A phenylalanine, its ring lying between a polar patch and a cluster of positive charges, marks the middle of a helical site on the ParB/Sulfiredoxin domain-containing protein from Bellilinea. Every structure and effect described here is predicted, and none rests on a binding measurement.

The target sequence is: MLDFQNPFQDSFSGYHGRGNPHHVDSFKQALKLFEHARFSAAFYRLKNALRRRLGRLVDLNRLPASRVSNRHYGGIRAVLIDQIHGTLGRSEDFDDQFHPLDERSRDRWVAIAMLRFQGQPLDAVKLIQVGDHYFVEDGHHRISVARALGQAVVDAEVTVWEVNGGLPWQPQTARGETSAAVPEGSHTRLLGA

The starting design, a 63-residue minibinder, is: DIIDEIERLLDELMDTFFRYMDEADRAEEHGRTAETDAILRYYLRKMIEISSEIIRLLRELLA

Co-folded model of the target and the binder:
């Protein structure tokens, strides 16, 4: 499957050998990758428009703090990018596939991609786990670059939030877990927008 | 349904476009050959075919 149509895989193979590292070459590669991600965002936006989907990351700030019963350190893990569905912020800088949406992100995004092409290690991202889903606390650009490179996982420092009741982004949870008719989040009212 | 097929064709179009751009970059770096020209023409024809089918399906959706 799935190099994910990453057009840079073949051009990338000679660089990691360290025999021919060029700073200018890594900048050109990083810029090309950014432009690829921006074009991919445009196609994804068109698909979303056909389905009337917004394609936005879920905003964890919609969860009232009173619903969080416990928070504990979950350690450092390899986390599937496909399980990262939300964020504590920056929901306008990236779509839900982590494509960069704004040219103002270019410099930071390209700098991170250059480090990747140069083989430099990057710090683990910071994620919040709620149930089976992850939300970005810090590291949005690193996740976006990783996805553009066709990675399936990222290294993440995870904090686990244990939550009482149903989740505001999961309307189907109203069937079993809320059959007792306790109106958890009744004032947060799915928010609509 | 029709929208599923349009989405699939859009993915194929995007992939074909990037494959074209990769071959064009290769030709610029190493010089054009009859082989690179043939590959570039193949991708252009493929993009035309995909685009035509998308247009046909969009017309169907509007009917």
């Amino acid at each position: 499957m799935l190099d994910f149509q990453n057009p840079f895989q073949d051009s990338f193979s000679g660089y990691h050998g360290r025999g021919n590292p060029h700073h200018v070459d890594s900048f050109k590669q990083a810029l090309k990758l950014f432009e690829h991600a921006r074009f991919s965002a445009a196609f994804y936006r068109l698909k979303n428009a056909l389905r009337r989907r917004l394609g936005r990351l879920v905003d964890l700030n919609r969860l009232p703090a009173s619903r969080v019963s416990n928070r504990h350190y979950g350690g450092i893990r390899a986390v599937l990018i496909d399980q990262i569905h939300g964020t504590l912020g920056r929901s306008e800088d990236f779509d839900d596939q982590f494509h960069p949406l704004d040219e103002r992100s270019r410099d930071r995004w390209v700098a991170i991609a250059m480090l990747r092409f140069q083989g430099q290690p990057l710090d683990a991202v910071k994620l919040i786990q709620v149930g089976d889903h992850y939300f970005v606390e810090d590291g949005h650009h690193r996740i976006s670059v990783a996805r553009a490179l066709g990675q399936a996982v990222v290294d993440a420092e995870v904090t686990v939030w244990e939550v009482n009741g149903g989740l505001p982004w999961q309307p189907q949870t109203a069937r079993g877990e809320t059959s007792a008719a306790v109106p958890e989040g009744s004032h947060t009212r799915l928010l609509g927008a | 349904d029709i929208i599923d097929e349009i989405e699939r064709l859009l993915d194929e179009l995007m992939d074909t476009f990037f494959r074209y751009m990769d071959e064009a970059d290769r030709a610029e770096e190493h010089g054009r050959t009859a082989e690179t020209d043939a590959i570039l023409r193949y991708y252009l024809r493929k993009m035309i075919e995909i685009s035509s089918e998308i247009i046909r399906l969009l017309r169907e959706l509007l009917a």

That central ring is the target's F43, which forms a hydrophobic strip with F39, L46 and L50. The target's K32, E35, H36 and S40 lie toward one end, and K47 and R51 toward the other. The binder lays its first helix along the strip. Each variant is compared with the baseline, the best design so far, and substitutions always refer to the binder.

We begin with M14→R and E28→Q. M14 rests on the target's S40 and F43, while E28 makes no lasting contact. The predicted affinity of this variant roughly equals that of the baseline, which stays. R14 touches the same residues, probably because arginine's long aliphatic stem can stand in for methionine, and Q28 remains off the interface.

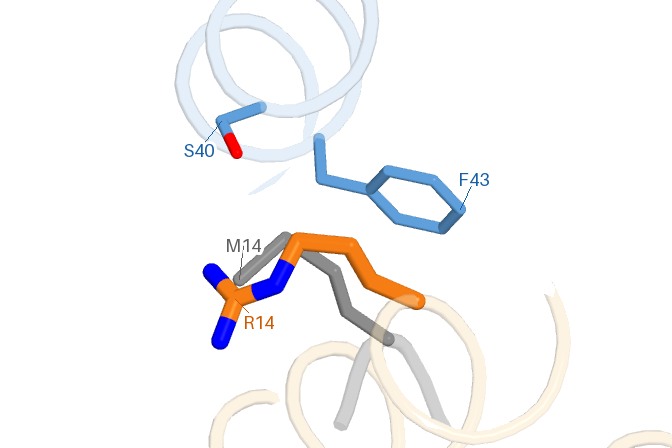
M14→R beside S40 and F43, with the old side chain gray, the new one orange and the target's residues blue. Dashes in these pictures mark polar contacts in a single prediction; the text goes by what most predictions agree on, which may be fewer bonds.

L10→Y changes a leucine that sits against the target's F43 and L46. The variant's computed affinity is lower than the baseline's. No reliable binding mode emerges, so we can only infer that a long, rigid ring with a hydroxyl fits poorly into this greasy spot.

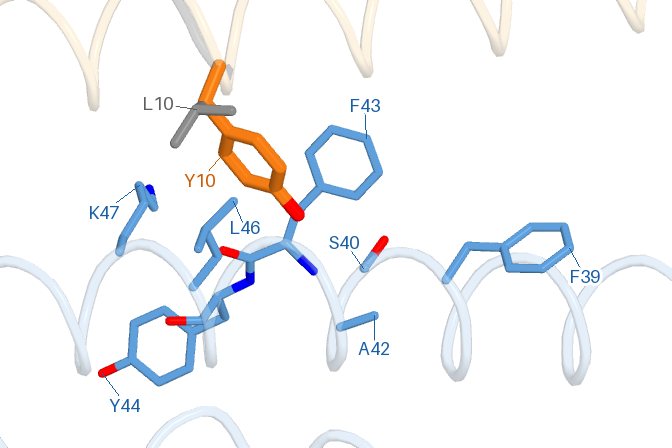
L10→Y laid onto the earlier pose, with the target's F43, L46 and K47 among the residues drawn.

Next come I3→Y, D11→A and F18→Y. On the target, I3 leans on R51, D11 pairs with K47, and F18 contacts H36 and F39. The calculations indicate that the set strongly disfavors complex formation, and they leave the binder's placement uncertain. Alanine cannot keep the salt bridge and either tyrosine might crowd its neighbors, but the blame cannot be divided.

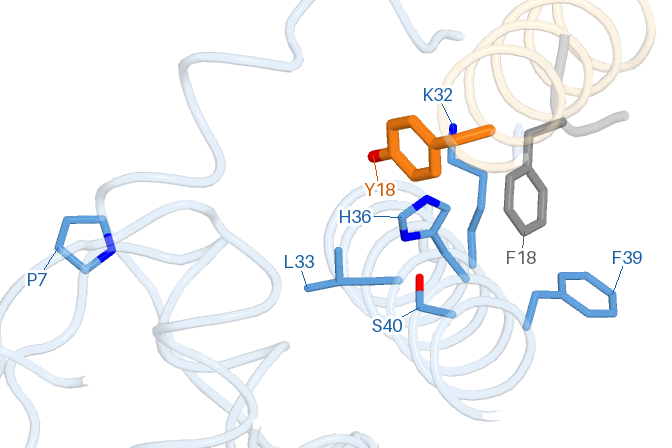
F18→Y near the target's H36, F39 and S40.

Now take D1→E, D4→E and F17→D. Both aspartates form salt bridges with the target's R51, and F17 lies against its F39. The three substitutions make predicted binding weaker, with no dependable pose. The glutamates preserve charge, so the more suspect change is a carboxylate replacing a ring on a hydrophobic surface, though this variant does not isolate it.

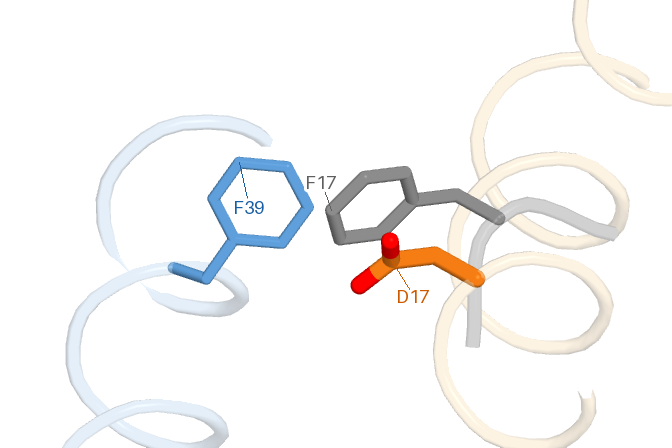
F17→D beside the target's F39.

Another variant pairs M14→R with M21→W. M14 touches the target's S40 and F43, and M21 has no stable partner. The modelled affinity exceeds that of the baseline, so both substitutions are carried forward. R14 retains methionine's contacts, while W21 reaches the target's E35 and H36. Since R14 made little difference alongside Q28, the likely source of the gain is the broad indole covering surface that methionine left unused.

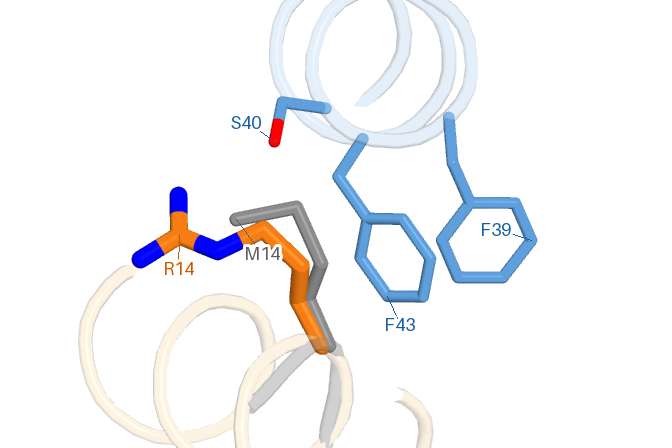
M14→R by the target's F39, S40 and F43, with the old binder laid onto the new pose.

I6→L alters the residue that meets the target's L50. Predicted affinity appears about the same, and the baseline keeps I6. Leucine also meets L50, and R14 picks up a contact with the target's F39. The two isomers seem to serve this edge of the strip equally well.

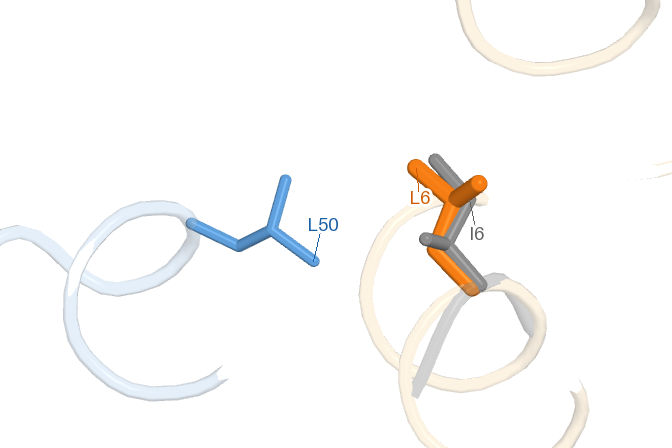
I6→L next to the target's L50, with the old binder laid onto the new pose.

D4→L and D22→P replace acids at opposite ends of the interface, which pair with the target's R51 and K32 respectively. By calculation, the pair disfavors complex formation. The binder shifts, L4 only grazes R51, and P22 holds no lasting contact. Losing both salt bridges could explain this, and proline, lacking a backbone amide hydrogen, may also disturb the helix.

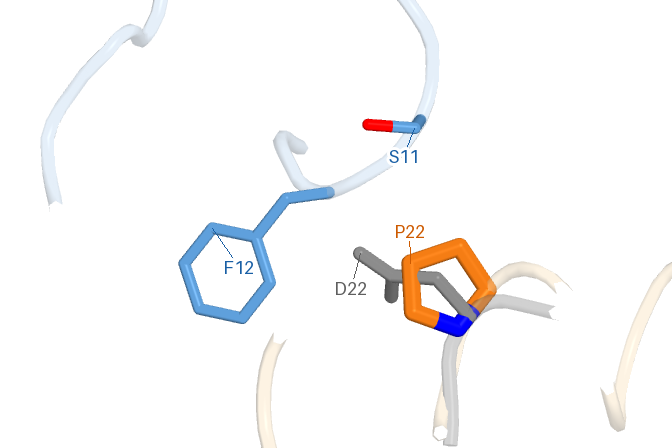
D22→P with the target's S11 and F12, the old binder laid onto the new pose.

F18→L acts on the ring that lies against the target's H36 and F39. It makes predicted binding stronger and joins the baseline. Leucine keeps both partners, and R14 reaches the target's F39, although that contact brought no gain with I6→L. Perhaps space here is limited, and a smaller hydrophobic side chain settles in more easily.

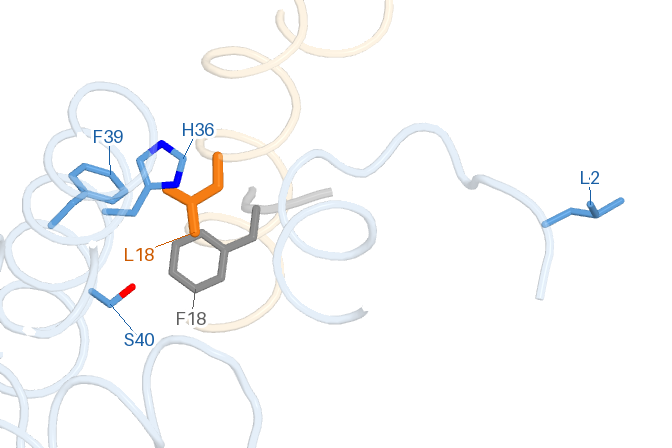
F18→L among the target's L2, H36, F39 and S40.

Consider E7→R with F17→N. E7 lies along the target's K47 and forms a salt bridge with R51, while F17 covers F39. The expected affinity trails the baseline's by a wide margin, and no convincing complex forms in the model. Arginine would face positive charges, and asparagine would offer a polar amide to an aromatic ring. Either or both could be responsible.

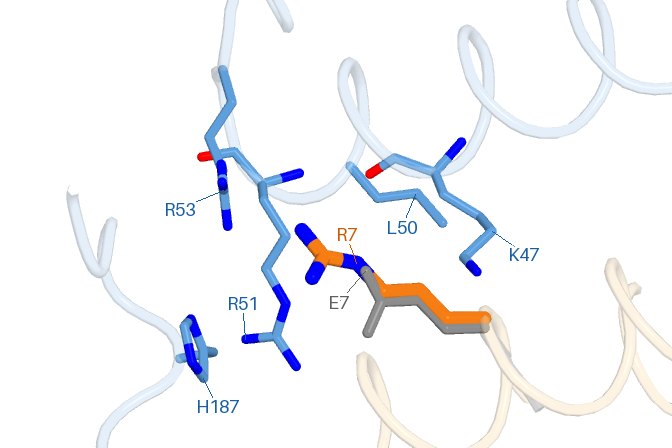
E7→R laid onto the earlier pose, near the target's K47, L50, R51 and R53.

E7→D, L13→F and R14→Y arrive together. E7 engages the target's K47 and R51, L13 touches F43, and R14 spans F39, S40 and F43. This variant's computed affinity is far lower, and its pose is unresolved. Aspartate may be too short to replace glutamate, and the new rings may crowd F43, but neither idea is tested separately.

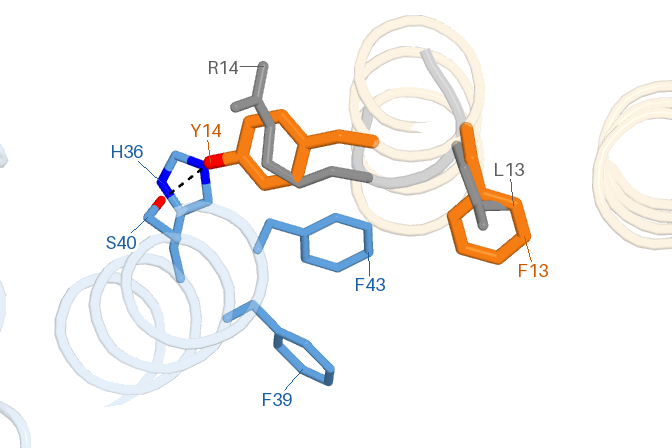
R14→Y and L13→F with the target's H36, F39, S40 and F43.

F17→K changes only the binder's ring against the target's F39. The calculations show it strongly disfavoring complex formation, with no trustworthy pose. Lysine's flexible chain and charged tip are presumably poor replacements for a flat nonpolar face. This suggests that losing F17 also contributed in the aspartate and asparagine variants.

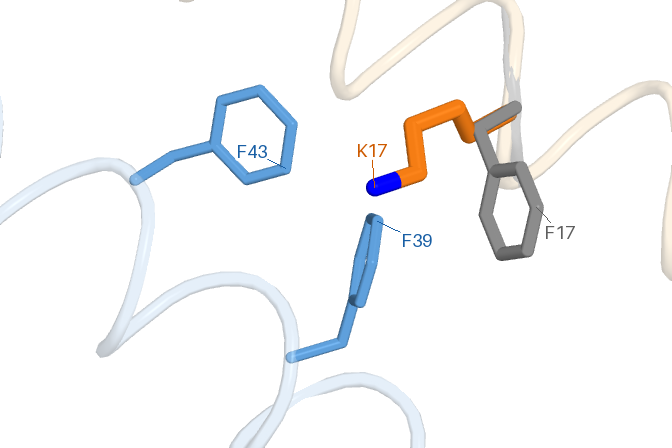
F17→K laid onto the earlier pose, beside the target's F39 and F43.

The next variant combines I6→L, T36→S and L62→R. I6 contacts the target's L50, whereas T36 and L62, on the binder's second helix, have no regular target partners. The combination makes modelled binding stronger, and all three enter the baseline. L6 still meets L50, S36 and R62 stay off the interface, and D1 loses its salt bridge to the target's R51. These contacts do not explain the gain, and I6→L alone was neutral in an earlier baseline.

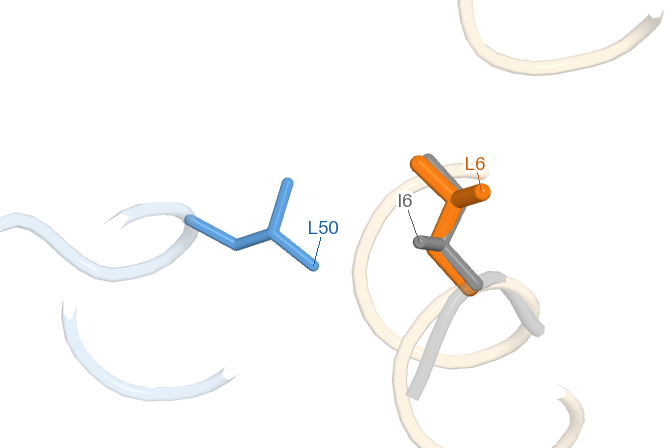
I6→L beside the target's L50.

I2→L concerns a residue with no persistent target contact. The predicted affinity it confers about matches the baseline's, and it is not kept. L2 is likewise uninvolved, so the exchange probably changes little that the target encounters.

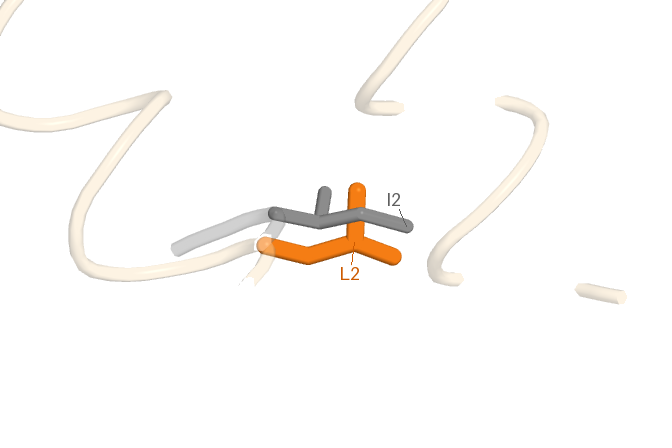
I2→L, with no target residue near enough to be drawn.

L18→Y revisits the position against the target's H36 and F39. Relative to the baseline, computed affinity is much lower. Yet tyrosine keeps both contacts and adds hydrogen bonds to the target's S40 and the backbone of H36, while R14 loses touch with F39. Its bulk and the cost of stripping water from its hydroxyl may outweigh the new bonds. That reading fits leucine's advantage over phenylalanine, and the earlier loss in the variant containing F18→Y.

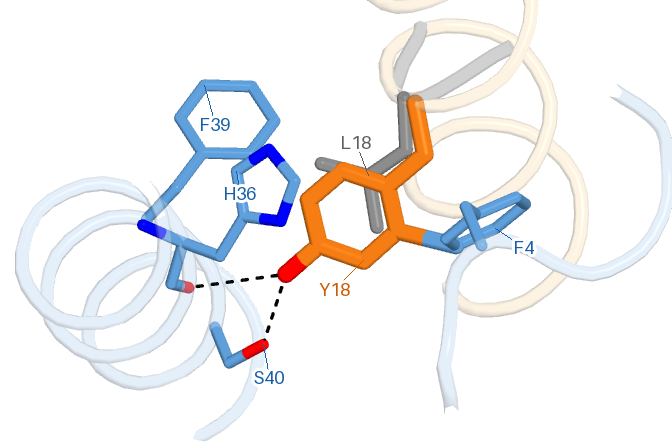
L18→Y among the target's F4, H36, F39 and S40, with the old binder laid onto the new pose.

Now consider I3→L, R14→M and L58→I. I3 rests on the target's R51, and L58 just brushes L50. R14 covers F39, S40 and F43, with its charge close to the similarly charged K47. Our calculations indicate that the set disfavors complex formation. L3 touches both L50 and R51, M14 keeps the packing without the repulsion, and I58 loses its faint contact. The contacts offer no clear explanation, and no single substitution can be blamed.

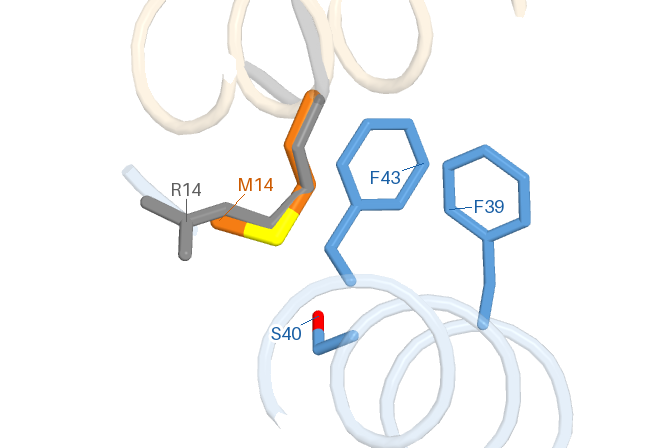
R14→M by the target's F39, S40 and F43, with the old binder laid onto the new pose.

The best design overall carries I6→L, M14→R, F18→L, M21→W, T36→S and L62→R. It is predicted to bind far better than the starting design, with a confidently modelled interface.

Its sequence is: DIIDELERLLDELRDTFLRYWDEADRAEEHGRTAESDAILRYYLRKMIEISSEIIRLLRELRA

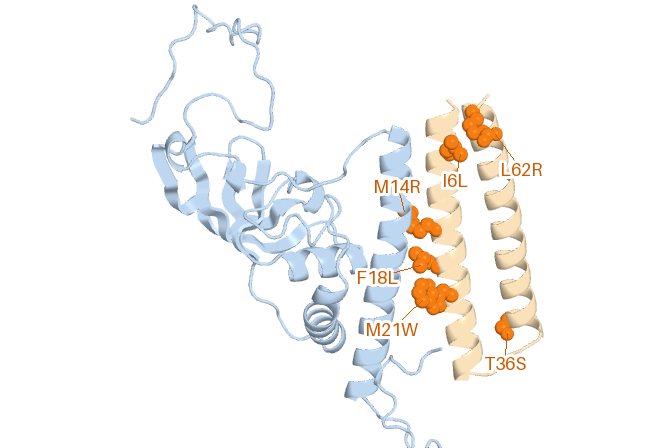
The final complex, with the target pale blue, the binder pale orange and side chains that differ from the start as orange spheres.

For this target, the predictions favor a helix with a hydrophobic middle and acidic ends. In the middle, the binder's L10 and L13 meet the target's F43, F17 meets F39, and leucine or isoleucine at 6 meets L50. Position 14 accepts the long chain of arginine or methionine. Against the target's H36 and F39, position 18 does best with compact leucine, while tryptophan at 21 extends the coverage to E35.

At the ends, the favored design places D4, E7 and D11 opposite the target's R51 and K47, with I3 leaning on R51, and D22 and D25 opposite K32. These acids were changed only in combinations, so their individual worth is uncertain, and the D1 salt bridge appears dispensable. The predictions argue against removing or reversing the other charges, against polar or charged residues at 17, and against tyrosine at 10 or 18, even where it offers new hydrogen bonds.